# Fitting a nanobody to a helical face of acylphosphatase

How do you grip a surface where charged side chains stand beside greasy ones? Burying a charge costs it its water, so a binder must offer something in return. That was the problem posed by a largely helical face of a bacterial acylphosphatase.

The target sequence: MIRYHIIVQGRVQGVGFRYFVQYTASLLNITGTATNLDNGDVEIFAQGDNEHVDAFLARVKRGNGFSRVIECKVEELPSLEKEKSFRIV

The starting nanobody: EVQLVESGGGVVQPGGSLRLSCAASGFTFIPEVMYWYRQAAGIERELIASISWDGSTKYVDSVKGRFTISRDNSENTMYLQMNSLRAEDTGLYYCAAITVNFFSPDPVKSYWGQGTLVTVSS

Backbone model:
Amino acid sequence: MIRYHIIVQGRVQGVGFRYFVQYTASLLNITGTATNLDNGDVEIFAQGDNEHVDAFLARVKRGNGFSRVIECKVEELPSLEKEKSFRIV
Amino acid sequence: EVQLVESGGGVVQPGGSLRLSCAASGFTFIPEVMYWYRQAAGIERELIASISWDGSTKYVDSVKGRFTISRDNSENTMYLQMNSLRAEDTGLYYCAAITVNFFSPDPVKSYWGQGTLVTVSS
Repeated sequence: MIRYHIIVQGRVQGVGFRYFVQYTASLLNITGTATNLDNGDVEIFAQGDNEHVDAFLARVKRGNGFSRVIECKVEELPSLEKEKSFRIV
Repeated sequence: EVQLVESGGGVVQPGGSLRLSCAASGFTFIPEVMYWYRQAAGIERELIASISWDGSTKYVDSVKGRFTISRDNSENTMYLQMNSLRAEDTGLYYCAAITVNFFSPDPVKSYWGQGTLVTVSS
């Protein structure tokens, strides 16, 4: 079990990106959140099995065809107990 | 049919080097992440390195600075350069891959090779 804090930079707001992130998370059993930040970035917290979190990050970087991910800043965090879903907040 | 085939294993002295290859075939899309695992006798298989489609890498501490994972997406081949080998690196080395395909009724798939044996002994 691993948890990441991810800041996604690029054309990632107003293009369905957070819904795409949530769907990807559901397929890979990732819990966490995705939030639009005022500066145009998306903030993601993602927790799950190590292999699945790596695949999640890799897939999110590819984007949904309408988004353009320029950079992801990733920091590892301590895991949370009892987080059960991936929410857009 | 999707296949992962490892090669390059063998017997080497401590301090020596080996280069493992993982040839991937039958994929419709480049896998999101490819992995090297190893399994020593009597213990569970452990992840040692991973590489994403964009070239980003991760390593466990026991191999950092000694092993280098790389990936040639045009040939669907992953490599593991192993330097400064130690007796504890002995084991069966597997490659693995995860794909995420939203157009599949089973969108997340994992694939495994059969392994290549690395023996480090004097």

All structures and binding effects here came from computer prediction, not from experiments. Numbering runs sequentially along each chain rather than following an antibody convention.

## 1. I98L

We began in CDR3, where binder Ile98 lay against target Glu51 and Ala55. I98L was predicted to be neutral, and the starting design remained the current lead. Leucine touched only Ala55, suggesting that this position's Glu51 contact was dispensable.

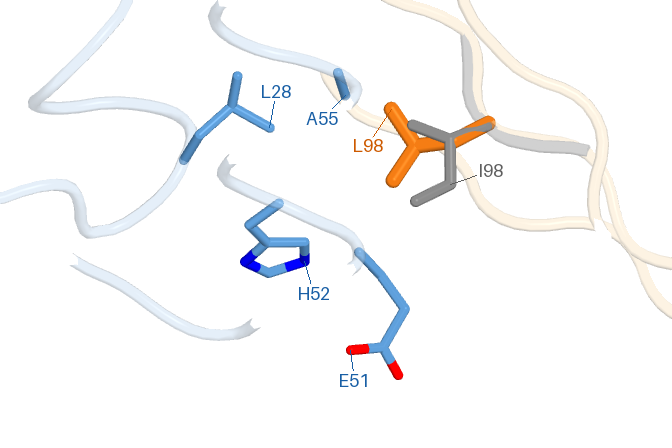
I98L, with the old side chain gray, the new one orange, and target residues including Glu51 and Ala55 blue. Dashes in these pictures mark polar contacts in a single prediction; the text follows the consensus of the predictions, so the two can differ.

## 2. I30W and D54E

Binder Ile30 hydrogen-bonded through its backbone to target Arg62, while binder Asp54 formed a salt bridge with target Lys61. This candidate underperformed in silico. Both interactions survived, and binder Leu47 gained contact with target Glu51, so the contacts left the loss unexplained.

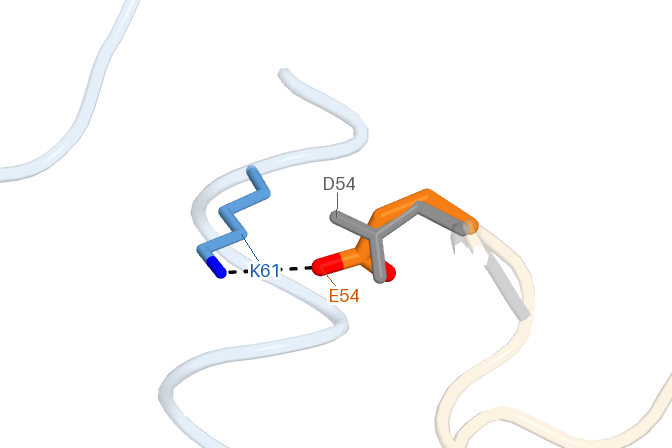
D54E beside target Lys61.

## 3. E32R

In CDR1, Glu32 touched target Ala58 and Arg59 and made salt bridges with Arg59 and Arg62. Reversing its charge brought a large predicted loss. No reliable pose emerged, plausibly because three arginines would repel one another.

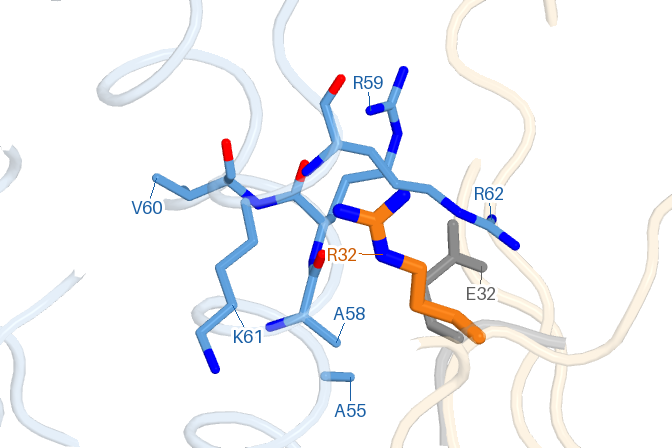
E32R overlaid on the earlier pose, near target Arg59 and Arg62.

## 4. D54W

Next, tryptophan replaced the CDR2 aspartate paired with target Lys61. Predicted affinity was lower. The ring touched target Leu57, Ala58 and Lys61, but the salt bridge vanished, as did binder Ser56's hydrogen bond to Lys61. Packing apparently could not repay those polar interactions.

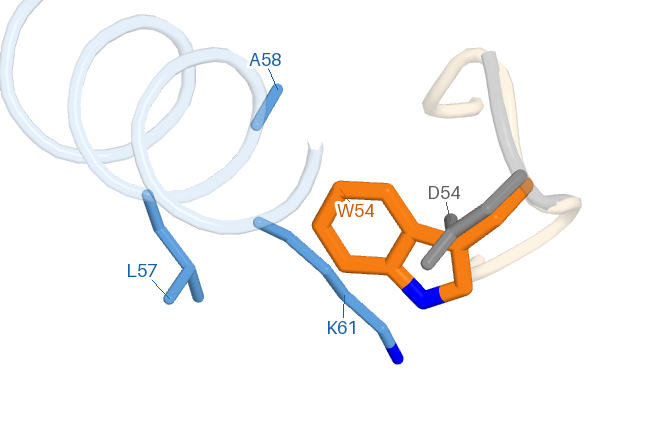
D54W with target Leu57, Ala58 and Lys61.

## 5. Y35V and I98W

Binder Tyr35 rested on target Glu51 and hydrogen-bonded to its backbone; binder Ile98 touched Glu51 and Ala55. Together, these mutations were predicted to weaken binding greatly. The pose became uncertain, perhaps because valine left a gap or tryptophan crowded the helix.

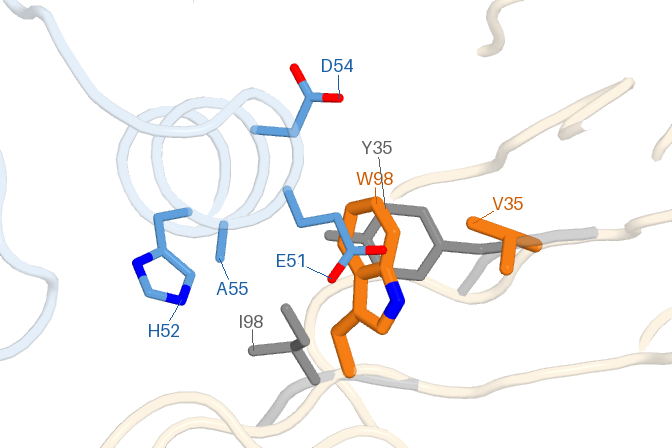
I98W and Y35V near target Glu51 and Ala55.

## 6. W53I and V108Y

Binder Trp53 covered target Ala58, Lys61 and Arg62, hydrogen-bonding to Ala58's backbone, while binder Val108 met target Leu27 and Leu28. Predicted affinity was far lower. The nanobody could not be placed confidently; losing the broad indole was one possible cause, tyrosine's bulk another.

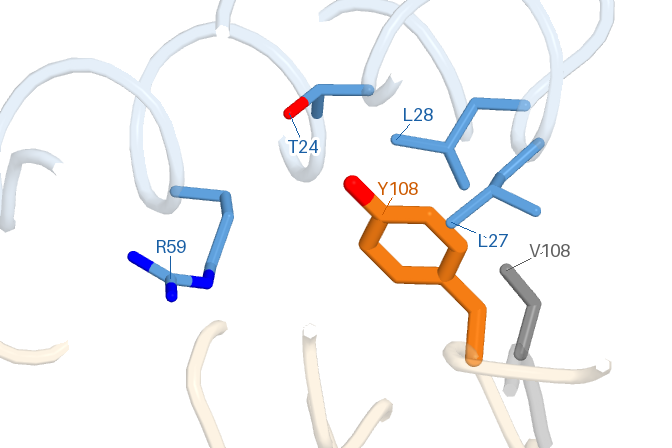
V108Y superimposed on the earlier pose, near target Leu27 and Leu28.

## 7. V100I and S110T

In CDR3, Val100 touched target Leu28 and Arg59, whereas Ser110 had no consistent partner. The candidate outperformed in silico and became the current lead. Ile100 touched only Arg59, Thr110 found no steady partner, and binder Glu32 lost contact with target Ala58. Those contacts did not explain the gain.

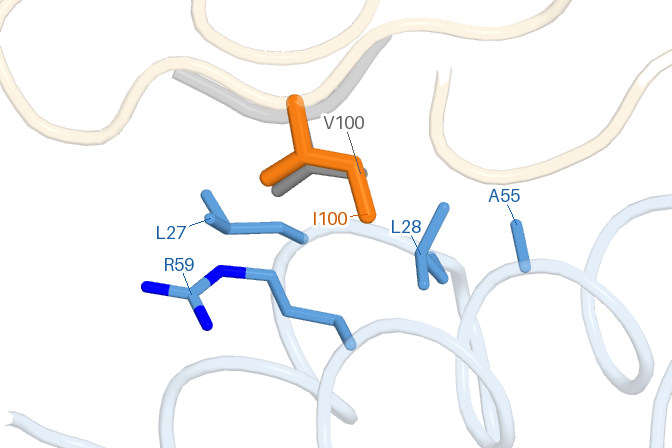
V100I with target Leu28 and Arg59.

## 8. F29I and Y35F

Binder Phe29 had no regular target contact, while Tyr35 touched target Glu51 and hydrogen-bonded to its backbone. The pair was predicted to be beneficial, and both mutations were carried forward. Ile29 stayed off the interface; Phe35 kept the packing without the hydrogen bond. The hydroxyl seemed expendable, although neither mutation could be credited alone.

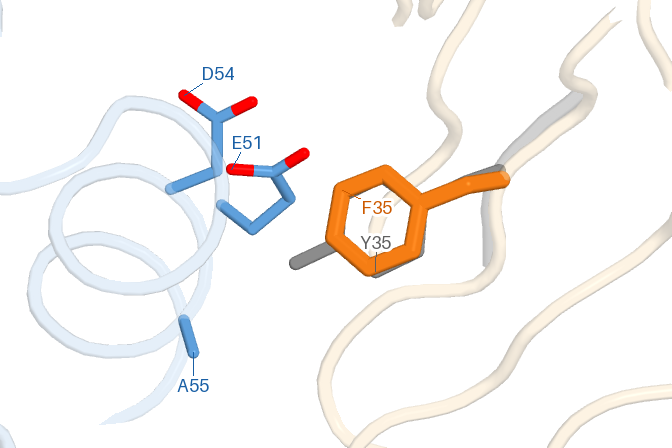
Y35F beside target Glu51, Asp54 and Ala55.

## 9. W53Y and I98R

Binder Trp53 spanned target Ala58, Lys61 and Arg62, and binder Ile98 sat against Glu51 and Ala55. A large predicted loss followed, with no dependable pose. Tyrosine may have been a poor substitute for the indole, or arginine too long and polar beside Ala55.

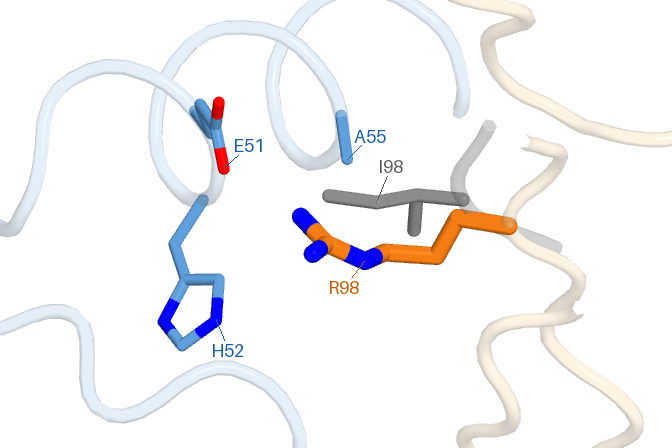
I98R near target Glu51, His52 and Ala55.

## 10. E32L and F35L

Binder Glu32 now touched target Arg59 and Arg62, forming a salt bridge with the latter, and binder Phe35 met target Glu51. The two leucines were predicted to be deleterious. Leu32 touched target Ala58 and Arg59; Leu35 retained Glu51, but binder Tyr37 lost its packing and hydrogen bond there. The missing salt bridge probably contributed.

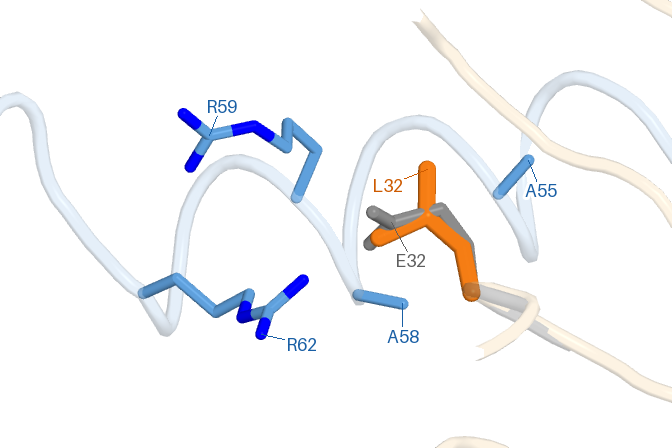
E32L with target Ala58, Arg59 and Arg62.

## 11. W53I and K58Y

In CDR2, Trp53 lay across target Ala58, Lys61 and Arg62, while Lys58 hydrogen-bonded to target Tyr4 and paired with target Asp54. This candidate underperformed severely in silico, and its placement was unreliable. Every replacement of Trp53 had now fared similarly, implicating the indole without isolating it.

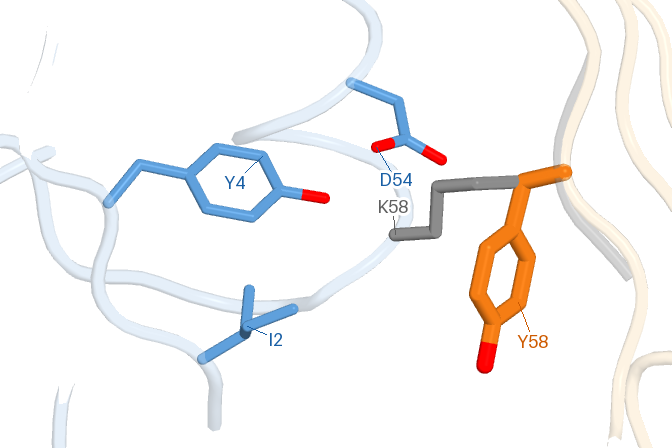
K58Y laid onto the earlier pose, near target Tyr4 and Asp54.

## 12. I98V

What about trimming one carbon from binder Ile98, against target Glu51 and Ala55? Predicted affinity was lower. Valine reached only Ala55, and binder Leu47 also lost Glu51. Since leucine had given up Glu51 without penalty, side-chain volume may have mattered more than that contact.

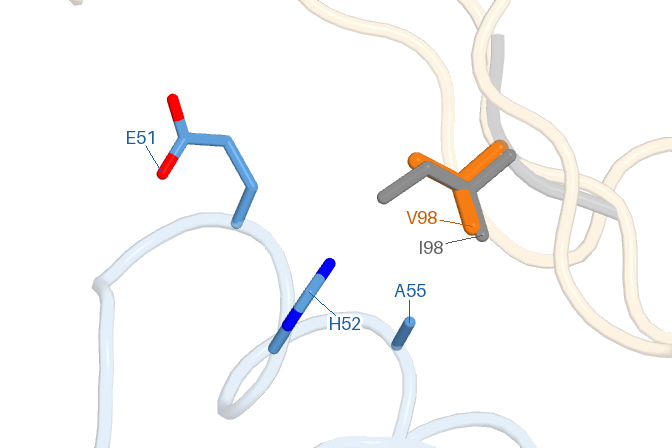
I98V beside target Glu51 and Ala55.

## 13. K58R

Binder Lys58, the partner of target Tyr4 and Asp54, became arginine. The mutation was predicted to strengthen binding and joined the current lead. Arginine kept the salt bridge and packed against target Asp54, although the Tyr4 bond disappeared, along with binder Tyr37's contacts to target Glu51. Its broad guanidinium group may have suited the carboxylate better.

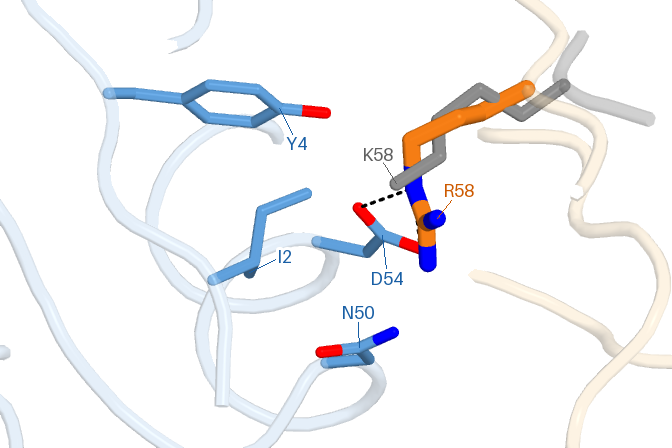
K58R with target Tyr4 and Asp54.

## 14. E32R and S50N

Binder Glu32 bridged target Arg59 and Arg62, and binder Ser50 hydrogen-bonded to target Asp54. Predicted affinity fell far below the current lead's. No trustworthy pose emerged, again consistent with charge repulsion; asparagine's share remained unknown.

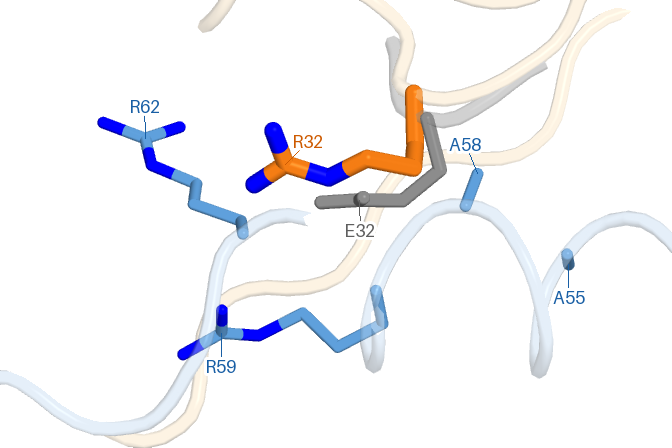
E32R near target Arg59 and Arg62.

## 15. S104A

Ser104, in CDR3, made no lasting contact with the target. Predicted affinity was essentially unchanged, and the mutation was not kept. Alanine likewise found no partner, which probably explained the indifference.

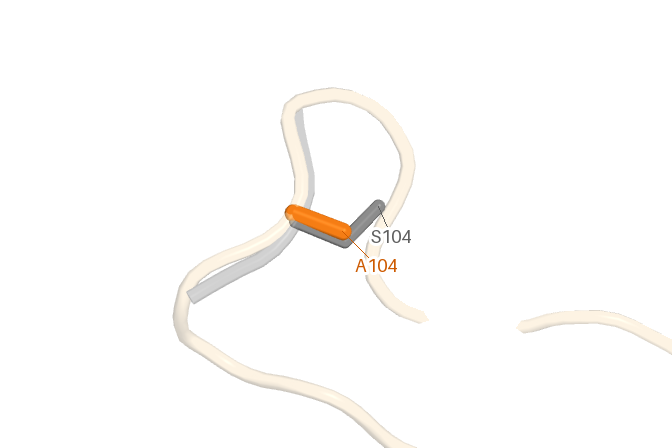
S104A, with no target residue near enough to draw.

## 16. D54Y and P107W

Binder Asp54 paired with target Lys61, and binder Pro107 leaned on target Leu27. The predicted loss was large. Tyr54 touched target Ala58 and Lys61, Trp107 retained Leu27, and binder Tyr37 and Ile100 gained contacts. Yet Lys61 lost its salt bridge and its bond to binder Ser56, a likely cost, perhaps compounded by removing proline's rigidity.

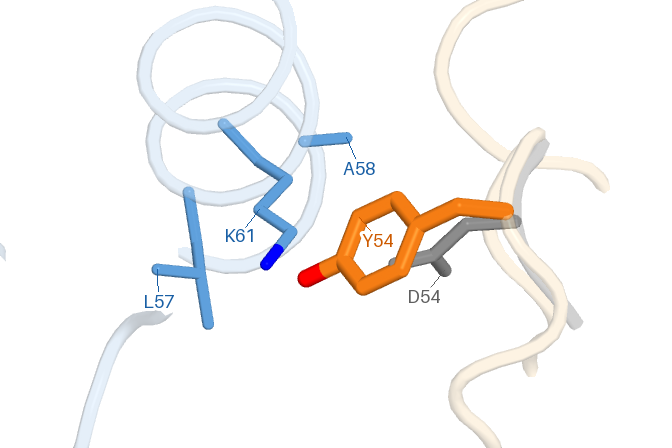
D54Y with target Leu57, Ala58 and Lys61.

## 17. P31D and V33H

In CDR1, Pro31 grazed target Arg62, and Val33 sat on target Asp54 and Ala55. The pair was predicted to be strongly deleterious. Asp31 made a backbone hydrogen bond to Arg62, His33 additionally reached target Ala58, and binder Tyr37 and Ile100 added contacts. However, binder Glu32 lost both salt bridges, which probably outweighed those additions.

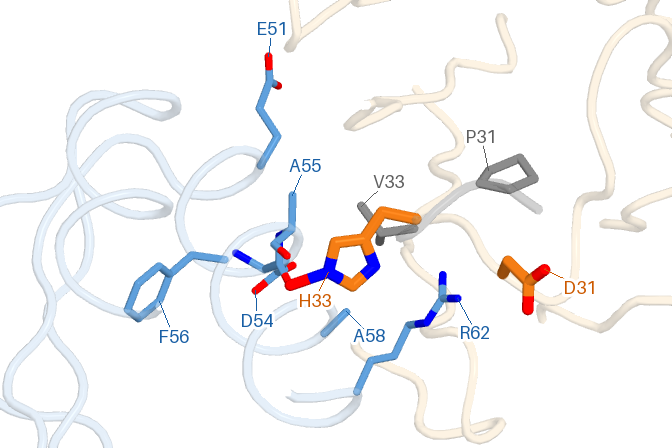
V33H and P31D near target Asp54, Ala55, Ala58 and Arg62.

## 18. F35K and S52K

Binder Phe35 rested on target Glu51, while binder Ser52 brushed target Asp54 and Ala58. Two lysines were predicted to weaken binding sharply, leaving the pose unresolved. Despite the nearby acids, there may have been little room to bury long, charged side chains.

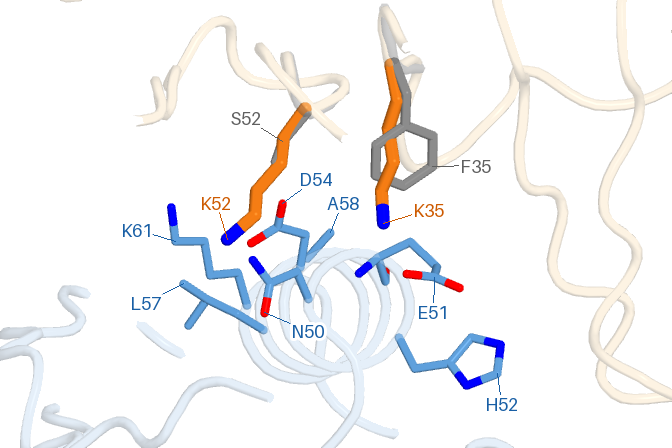
F35K and S52K overlaid on the earlier pose, near target Glu51, Asp54 and Ala58.

## What this target wanted

The best design was candidate 13, carrying F29I, Y35F, K58R, V100I and S110T. It far outperformed the start in silico, with a confidently modelled interface.

Its sequence: EVQLVESGGGVVQPGGSLRLSCAASGFTIIPEVMFWYRQAAGIERELIASISWDGSTRYVDSVKGRFTISRDNSENTMYLQMNSLRAEDTGLYYCAAITINFFSPDPVKTYWGQGTLVTVSS

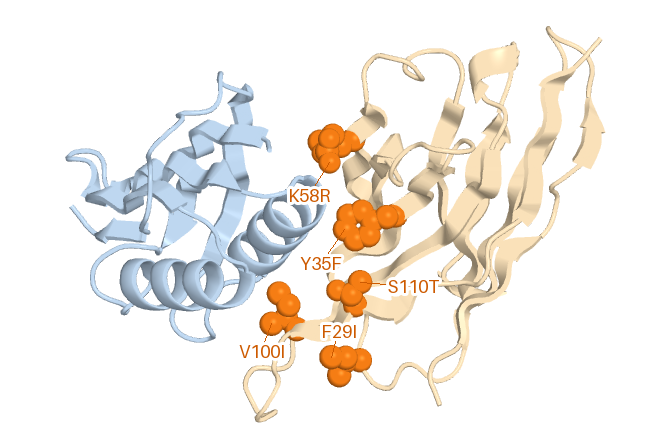
The final complex, with the target pale blue, the binder pale orange and the mutated side chains as orange spheres.

The predictions favored matched charges: binder Glu32 facing target Arg59 and Arg62, binder Asp54 and Ser56 holding target Lys61, and binder Arg58 and Ser50 engaging target Asp54.

Around those pairs, they favored closely fitted nonpolar groups. On the binder, that meant a ring at 35 against target Glu51, compact Val33 and isoleucine or leucine at 98 over target Ala55, and probably tryptophan at 53 across target Ala58. Binder Ile100 met target Arg59, while Phe102, Pro107 and Val108 covered the target's patch of Phe20, Tyr23, Leu27 and Leu28.

The predictions argued against a positive charge at binder position 32, aromatics at 54 and a smaller side chain at 98. Paired mutations also cast doubt on replacing Trp53, putting lysine at 35 or 52, and adding bulk at 33 or 98. Above all, they disfavored buying extra contacts at the price of a salt bridge.